# Nanobody design review: a SirA-like protein from Bacillales

Target, a SirA-like protein from Bacillales: MSIKKQDQVLVSGSLDVRGESCPYPELYTLDAIKQLESGQILEVIADCPQSFINVPESAEKHGHKVLNTVKNGSTSYFYIQVK

Starting nanobody: EVQLVESGGGVVQPGRSLRLSCAASGFTISDYFMHWVRQAPGKGLEWIGYIGRRGETRYNPSLKSLVTISRDDSTNTLYLQMNSLRAEDTAIYYCAKPSDPRLGLPDPYSIPYWGKGTLVTVSS

Modelled complex:
């Protein structure tokens, strides 16, 4: 599934955790999700290599759905739908 | 000390454009998701949009075609460009700063720091 401009209208909020060291990107992601309602979509922006694995894995472990992952250089964008 | 001062409001005719400014002090605006919010007479708060730390913007879908948010990092100033103004755009316009620099949510009731607002009246 790809995220287009109209899919970006569905994004409910954005979390920018670039520059954060492990394990904080995944912890901040879970904390931000708590401030959203079921079905809402959070954009997470990270640049730590381990976040490419840890952020989506942690979201799925807690029952959320990772709709898409986009890489642009060292920066990853995750689109996570809150269960 | 966080301070936000909006300016540029006034009486404007329908169909015209207007650019509002928000001078910020006590923090660097490019570190935060910075928001514009408005409140029409007798109405609740309406989130207009934000500009994120990397310059990305998000807008209220109902206003998306009418507004543009930008900033000038050298003057620490946030801008709201409004086009094709209508009578229903009459409101007090606020800029607002979240506490968490990492997070931008489109819920004006969760944003802790606000300016005093600037009044825009769209009237013929």
């Amino acid at each position: 599934m790809s995220i287009k401009k109209q899919d970006q209208v569905l994004v409910s909020g954005s979390l920018d955790v670039r520059g954060e060291s492990c394990p904080y990107p995944e912890l901040y992601t879970l904390d931000a999700i708590k401030q959203l309602e079921s079905g809402q979509i959070l954009e997470v922006i990270a640049d730590c290599p381990q976040s490419f694995i840890n952020v989506p894995e942690s979201a799925e472990k807690h029952g959320h759905k990772v709709l898409n992952t986009v890489k642009n250089g060292s920066t990853s964008y995750f689109y996570i739908q809150v269960k | 000390e966080v301070q936000l001062v909006e300016s540029g409001g006034g009486v404007v005719q329908p169909g015209r454009s207007l650019r509002l400014s928000c001078a910020a002090s006590g923090f660097t605006i490019s570190d935060y998701f910075m928001h514009w919010v408005r409140q029409a007479p007798g109405k609740g708060l309406e989130w207009i949009g934000y500009i994120g730390r990397r310059g990305e913007t998000r807008y209220n879908p109902s206003l998306k075609s009418l507004v543009t948010i930008s900033r000038d990092d050298s003057t620490n100033t946030l801008y709201l460009q409004m086009n094709s103004l209508r009578a229903e755009d009459t409101a007090i316009y606020y800029c607002a700063k979240p506490s968490d620099p990492r997070l931008g949510l489109p819920d004006p009731y969760s944003i802790p720091y606000w300016g005093k607002g600037t009044l825009v009246t769209v009237s013929s």

Nothing was measured in the laboratory; all structures and effects on binding are a model's predictions.

## CDR2, CDR3 and the target strand

Trial 1 made G104A in the binder's CDR3 (numbering is sequential along each chain). Gly104 formed a backbone-to-backbone hydrogen bond with Ser14, in a strand of the target. The variant ranked about level with the start, which remained the working design. Alanine kept the bond, and its methyl group was apparently tolerated in this pose.

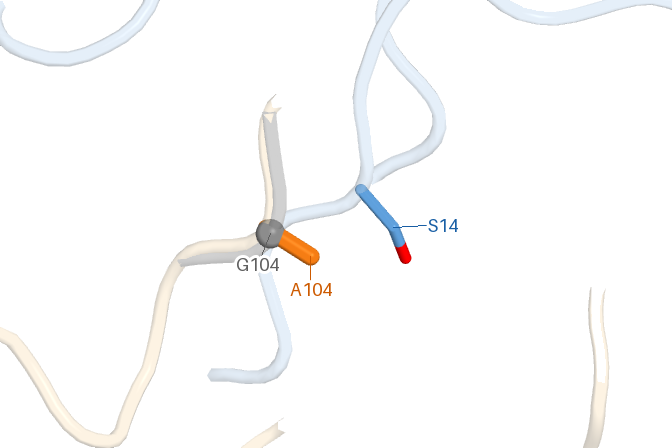
G104A beside target Ser14, with the old residue in gray, the new one in orange and the target in blue. The close-ups each come from a single predicted structure, whose polar contacts are dashed; a bond that most other predictions lack is treated as absent in the text.

Trial 2 combined R53W + E56A + G104R. In CDR2, Arg53 lay against target Asp16, forming a salt bridge with it and a hydrogen bond to its backbone, while Glu56 grazed target Ile45. Gly104 held its bond to Ser14. The combination ranked far worse, and the binder could not be placed reliably. Losing the charge pair and crowding the strand are both plausible causes, but the trial did not separate them.

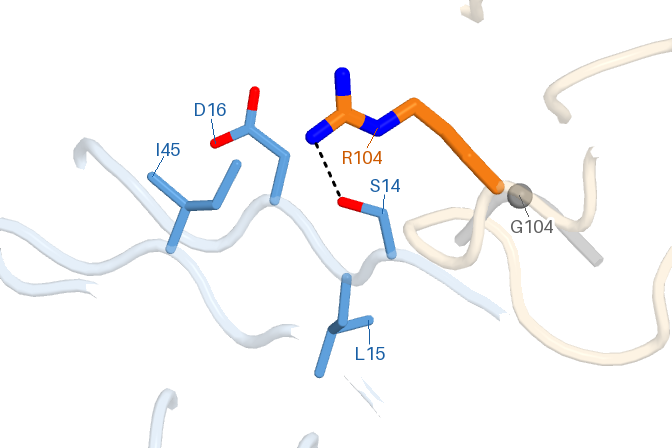
G104R with target Ser14, Leu15, Asp16 and Ile45.

Trial 3 introduced R54Q + R58E + P106V. In CDR2, Arg54 rested against target Arg18 and Arg58 formed a salt bridge with target Glu43; in CDR3, Pro106 lay on target Ser12. This variant came out far ahead in the prediction and became the working design.

The pose shifted. Gln54 added a hydrogen bond to Arg18, and the binder's unchanged Glu56 gained a salt bridge to the same residue. Glu58 lost the link to Glu43 and only brushed target Lys4. Val106 kept the packing on Ser12 and added a backbone-to-backbone hydrogen bond. Valine has the amide hydrogen that proline lacks, so it may have extended the backbone pairing into the target's loop, although this trial could not credit any one mutation.

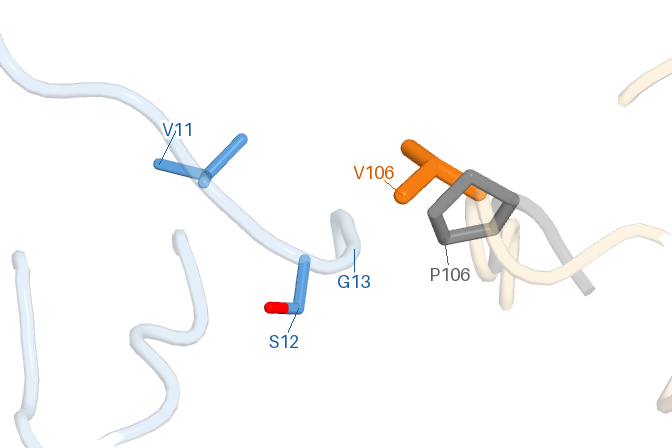
P106V with target Val11, Ser12 and Gly13.

Trial 4 repeated G104A on the new working design, where Gly104 still bonded to target Ser14. This time it ranked worse. The hydrogen bond survived, so the contacts did not explain the difference. Perhaps the shifted pose left less room for a methyl group: a mutation tolerated in one background can carry a cost in another.

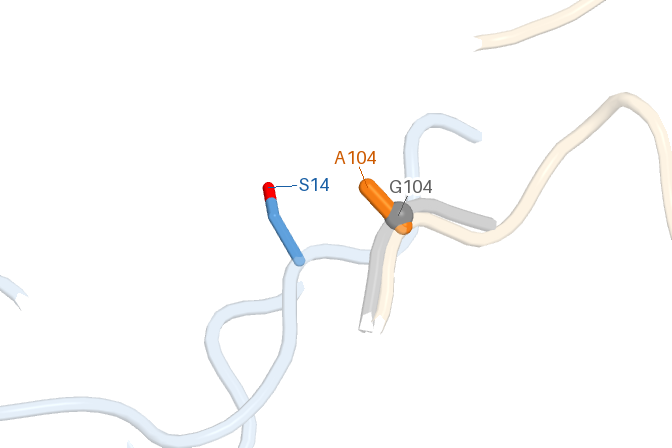
G104A next to target Ser14.

## CDR2 near target Ser14 and Arg18

Trial 5 tested Y50R at a CDR2 tyrosine that made only glancing contact with target Ser14. The mutation came out behind in the prediction. Arg50 gained a hydrogen bond to Ser14 and a salt bridge with target Glu43, but also brought its positive charge close to target Lys5. That repulsion, or the loss of the ring, may have outweighed the new bonds.

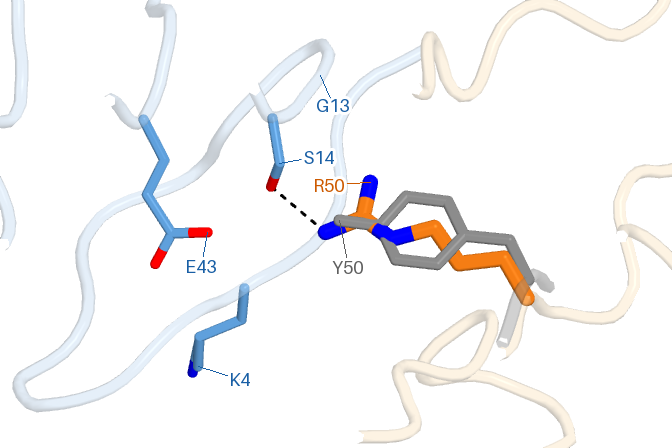
Y50R with target Lys4, Gly13, Ser14 and Glu43.

Trial 6 replaced the same tyrosine beside Ser14 with a neutral amide, Y50Q. It also ranked worse than the working design. Gln50 made no lasting contact with the target, and since it carried no charge, repulsion could not be the whole explanation at this position.

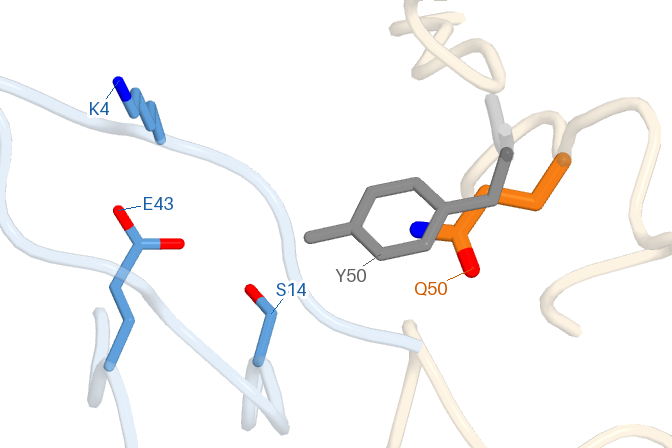
Y50Q with target Lys4, Ser14 and Glu43.

Trial 7 exchanged that tyrosine for a small hydrophobic residue, Y50V. Again the variant came out behind, and Val50 had no consistent partner on the target. With three different chemistries all losing ground, the aromatic ring may have mattered for supporting the binder's own surface, a role its target contacts would not reveal.

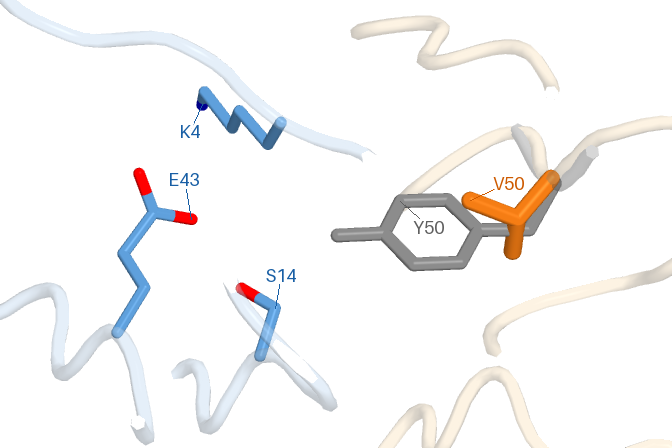
Y50V with target Lys4, Ser14 and Glu43.

Trial 8 made the reversion Q54R, where Gln54 packed against target Arg18 and hydrogen-bonded to it. The two designs ranked about the same, and glutamine stayed. Arg54 kept the packing but lost the bond and put two positive charges close together. This tolerance suggested that R54Q had contributed little to the gain in trial 3.

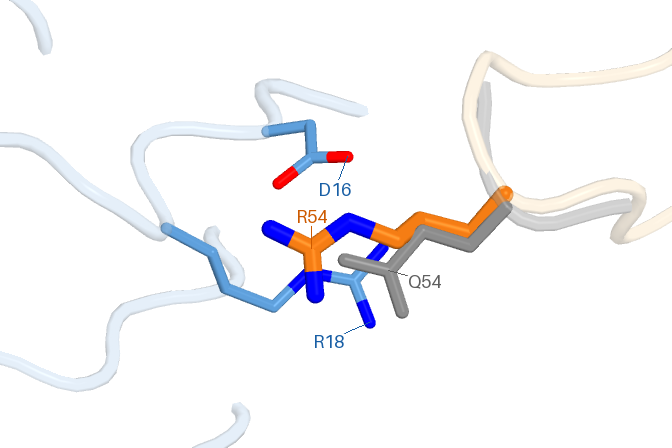
Q54R with target Asp16 and Arg18.

## The three CDRs around target Ser12 to Asp16

Trial 9 made F33S + R102N + V106D. Phe33 in CDR1 covered target Ser14 and Asp16. Arg102 in CDR3 paired its backbone with Asp16, formed a salt bridge with target Glu20 and leaned on target Tyr28, while Val106 packed against and bonded to Ser12. The variant fell far behind in the prediction, with no dependable binding pose. Two large side chains had shrunk and a hydrophobic one had become charged, and any of these changes could have been responsible.

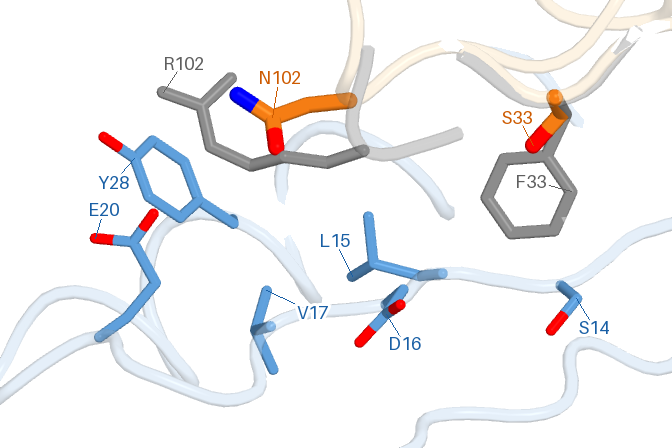
R102N and F33S, laid onto the earlier design's pose, with target Ser14, Asp16, Glu20 and Tyr28.

Trial 10 brought together F33L + Q54Y + E58Q. Beforehand, Phe33 lay over target Ser14 and Asp16, Gln54 bonded to target Arg18, and Glu58 skimmed target Lys4. The result ranked far worse. Leu33 scarcely reached Ser14, and Tyr54 packed against Asp16 and Arg18 without the hydrogen bond. The binder's Gln58 and Pro61 both met target Leu10, and its Tyr50 settled against Ser14. This added packing apparently could not make up for what was lost, possibly the phenyl ring above all.

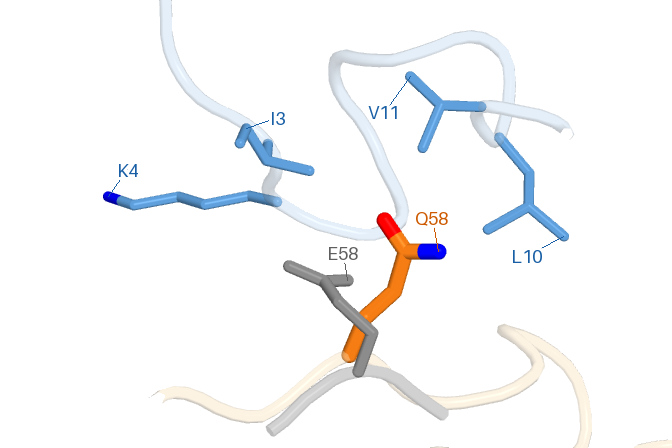
E58Q with target Ile3, Lys4, Leu10 and Val11.

Trial 11 applied R53F + V106L + D107K. Arg53 held target Asp16 through its salt bridge, hydrogen bond and packing, Val106 paired with target Ser12, and Asp107 in CDR3 had no stable target contact. These mutations came out far behind, and the model found no convincing pose. As in trial 2, an aromatic residue had replaced Arg53, which made the lost charge pair a suspect, but Arg53 was never changed alone.

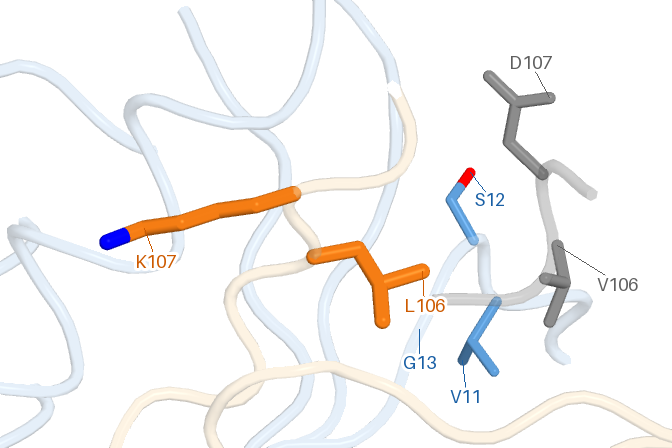
V106L and D107K, laid onto the earlier design's pose, with target Val11, Ser12 and Gly13.

Trial 12 used the single mutation F33T, changing the ring that lay across target Ser14 and Asp16. It ranked far worse. Thr33 no longer engaged the target consistently. A broad, flat side chain probably suits this stretch of strand, which would also fit the results for the combinations containing serine or leucine here.

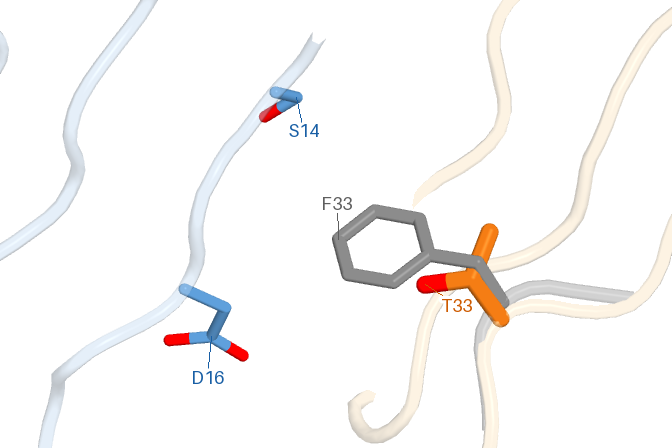
F33T with target Ser14 and Asp16.

Trial 13 placed a small polar side chain, G104S, at the glycine bonded to target Ser14. The prediction put it far behind the working design. Ser104 retained the backbone hydrogen bond, so the contacts gave no explanation. As with alanine in trial 4, the cause may have been limited space or a backbone conformation that glycine adopts more easily.

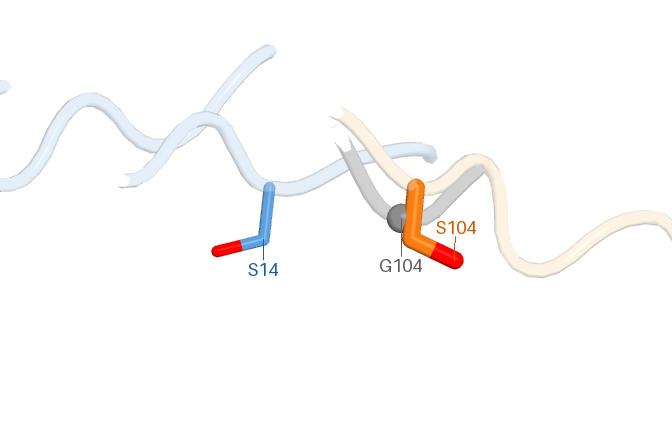
G104S beside target Ser14.

## CDR2 charges and the CDR3 backbone

Trial 14 made the reversion E58R, at a glutamate that had only faint contact with target Lys4. It ranked better and became the working design. Arg58 recovered the salt bridge with target Glu43 and also packed against target Val11. Arginine probably suited the site because it offered both a complementary charge and a long chain for packing. Trial 3 thus appeared to have gained in spite of R58E.

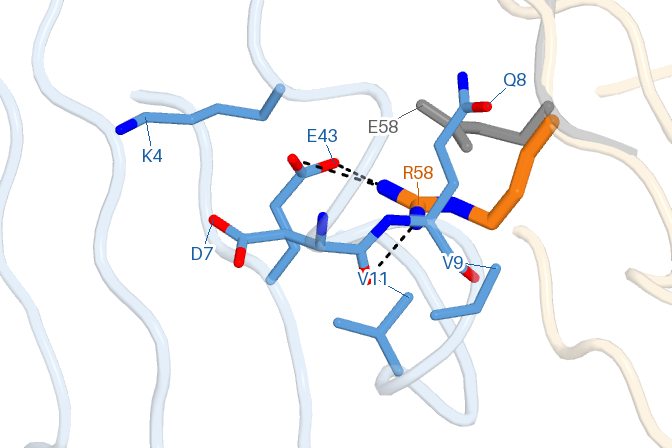
E58R with target Lys4, Asp7, Gln8, Val9, Val11 and Glu43.

Trial 15 tried G104Q, again at the glycine paired with target Ser14. The variant ranked far worse, and its position on the target was uncertain. Together with the alanine and serine results, this suggested that the pose adopted since trial 3 had little tolerance for a side chain here.

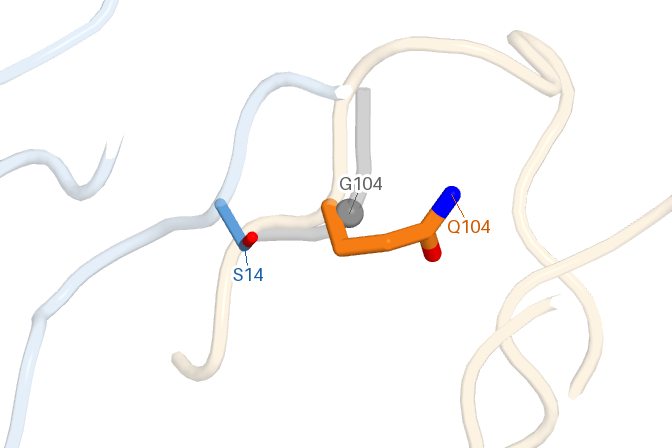
G104Q beside target Ser14.

Trial 16 made V106L, where valine lay against target Ser12 and shared a backbone hydrogen bond with it. Leucine came out about even in the prediction, and valine was retained. Both contacts persisted, consistent with an available backbone amide mattering more than the exact hydrophobic side chain. The result also made V106L an unlikely sole cause of the drop in trial 11.

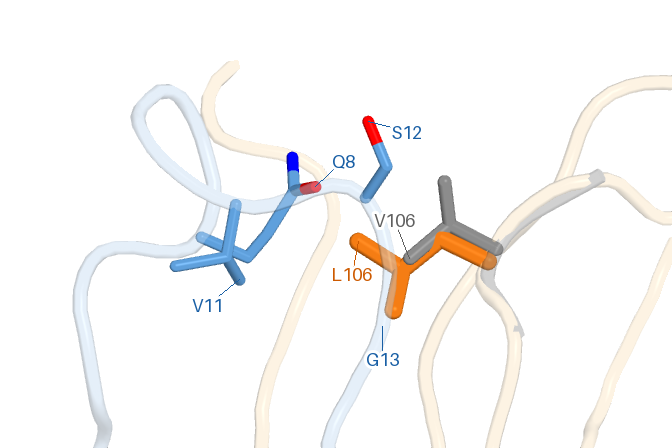
V106L with target Gln8, Val11, Ser12 and Gly13.

Trial 17 neutralized and shortened a CDR2 side chain with E56N. Glu56 formed a salt bridge with target Arg18 but also sat near the like-charged target Asp16. The mutation ranked worse. Asn56 made only marginal contact with Arg18 and target Ile45, while the binder's Tyr50 gained packing against Ser14. The salt bridge was probably worth more than any relief from repulsion.

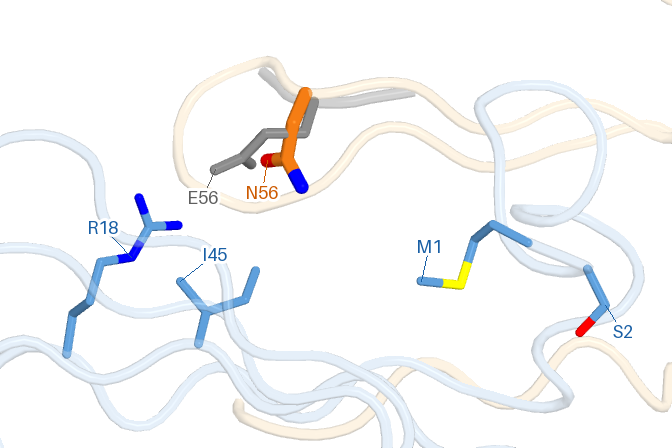
E56N with target Met1, Ser2, Arg18 and Ile45.

## CDR3 between the target's strand and helix

Trial 18 introduced L103T. Leu103 in CDR3 packed against Leu15 on the target's strand and Ala32 on its helix. The variant came out far behind in the prediction and was not kept. Thr103 merely grazed target Ser14, Leu15 and Gln35. Threonine was likely too short and too polar to cover this hydrophobic patch.

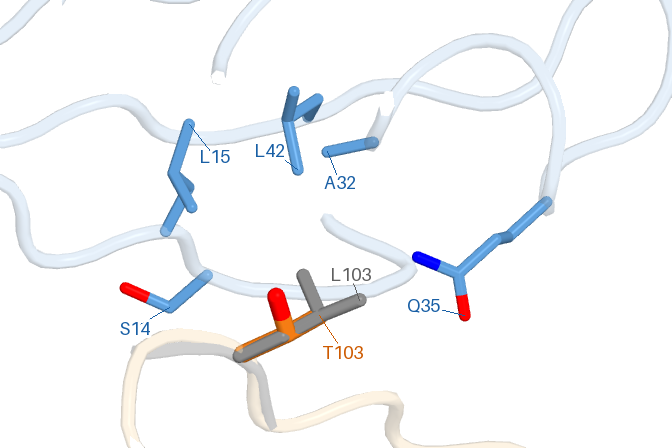
L103T with target Ser14, Leu15, Ala32, Gln35 and Leu42.

## The whole interface

The best design was the one from trial 14. It differed from the start by R54Q + P106V, ranked far better than the start, and had a confidently predicted interface.

Final nanobody: EVQLVESGGGVVQPGRSLRLSCAASGFTISDYFMHWVRQAPGKGLEWIGYIGRQGETRYNPSLKSLVTISRDDSTNTLYLQMNSLRAEDTAIYYCAKPSDPRLGLVDPYSIPYWGKGTLVTVSS

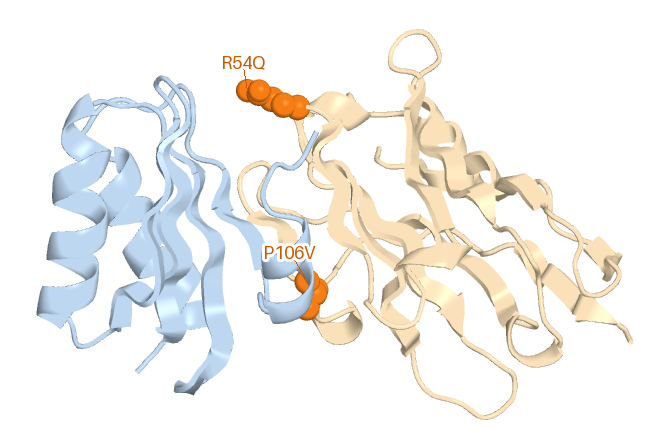
The final complex, with the target in pale blue, the binder in pale orange and the side chains changed by R54Q + P106V as orange spheres.

The predictions favored a binder whose CDR3 backbone pairs with the target: Arg102 with Asp16, Gly104 with Ser14, and Val106 with Ser12. They preferred glycine at binder position 104 and accepted valine or leucine at 106. Replacing the proline there was the likeliest source of the overall gain, an inference from the two reversions, since P106V was never tested alone.

Around that pairing, the predictions favored an aromatic ring at binder position 33 over target Ser14 and Asp16, a sizeable hydrophobic residue at 103 against target Leu15 and Ala32, and tyrosine at 50 despite its slight contact. They also favored complementary charges, with Glu56 facing target Arg18 and Arg58 facing target Glu43. Arg53 on target Asp16 and Arg102 on target Tyr28 looked worth keeping, though both were changed only in combinations, and the salt bridge from Arg102 to target Glu20 was absent from the final model. Position 54 accepted glutamine or arginine.

For predicted binding, the changes to avoid were adding a side chain at 104, shrinking 33 or 103, replacing Tyr50, and breaking the CDR2 salt bridges. Extra contacts alone did not ensure a better ranking.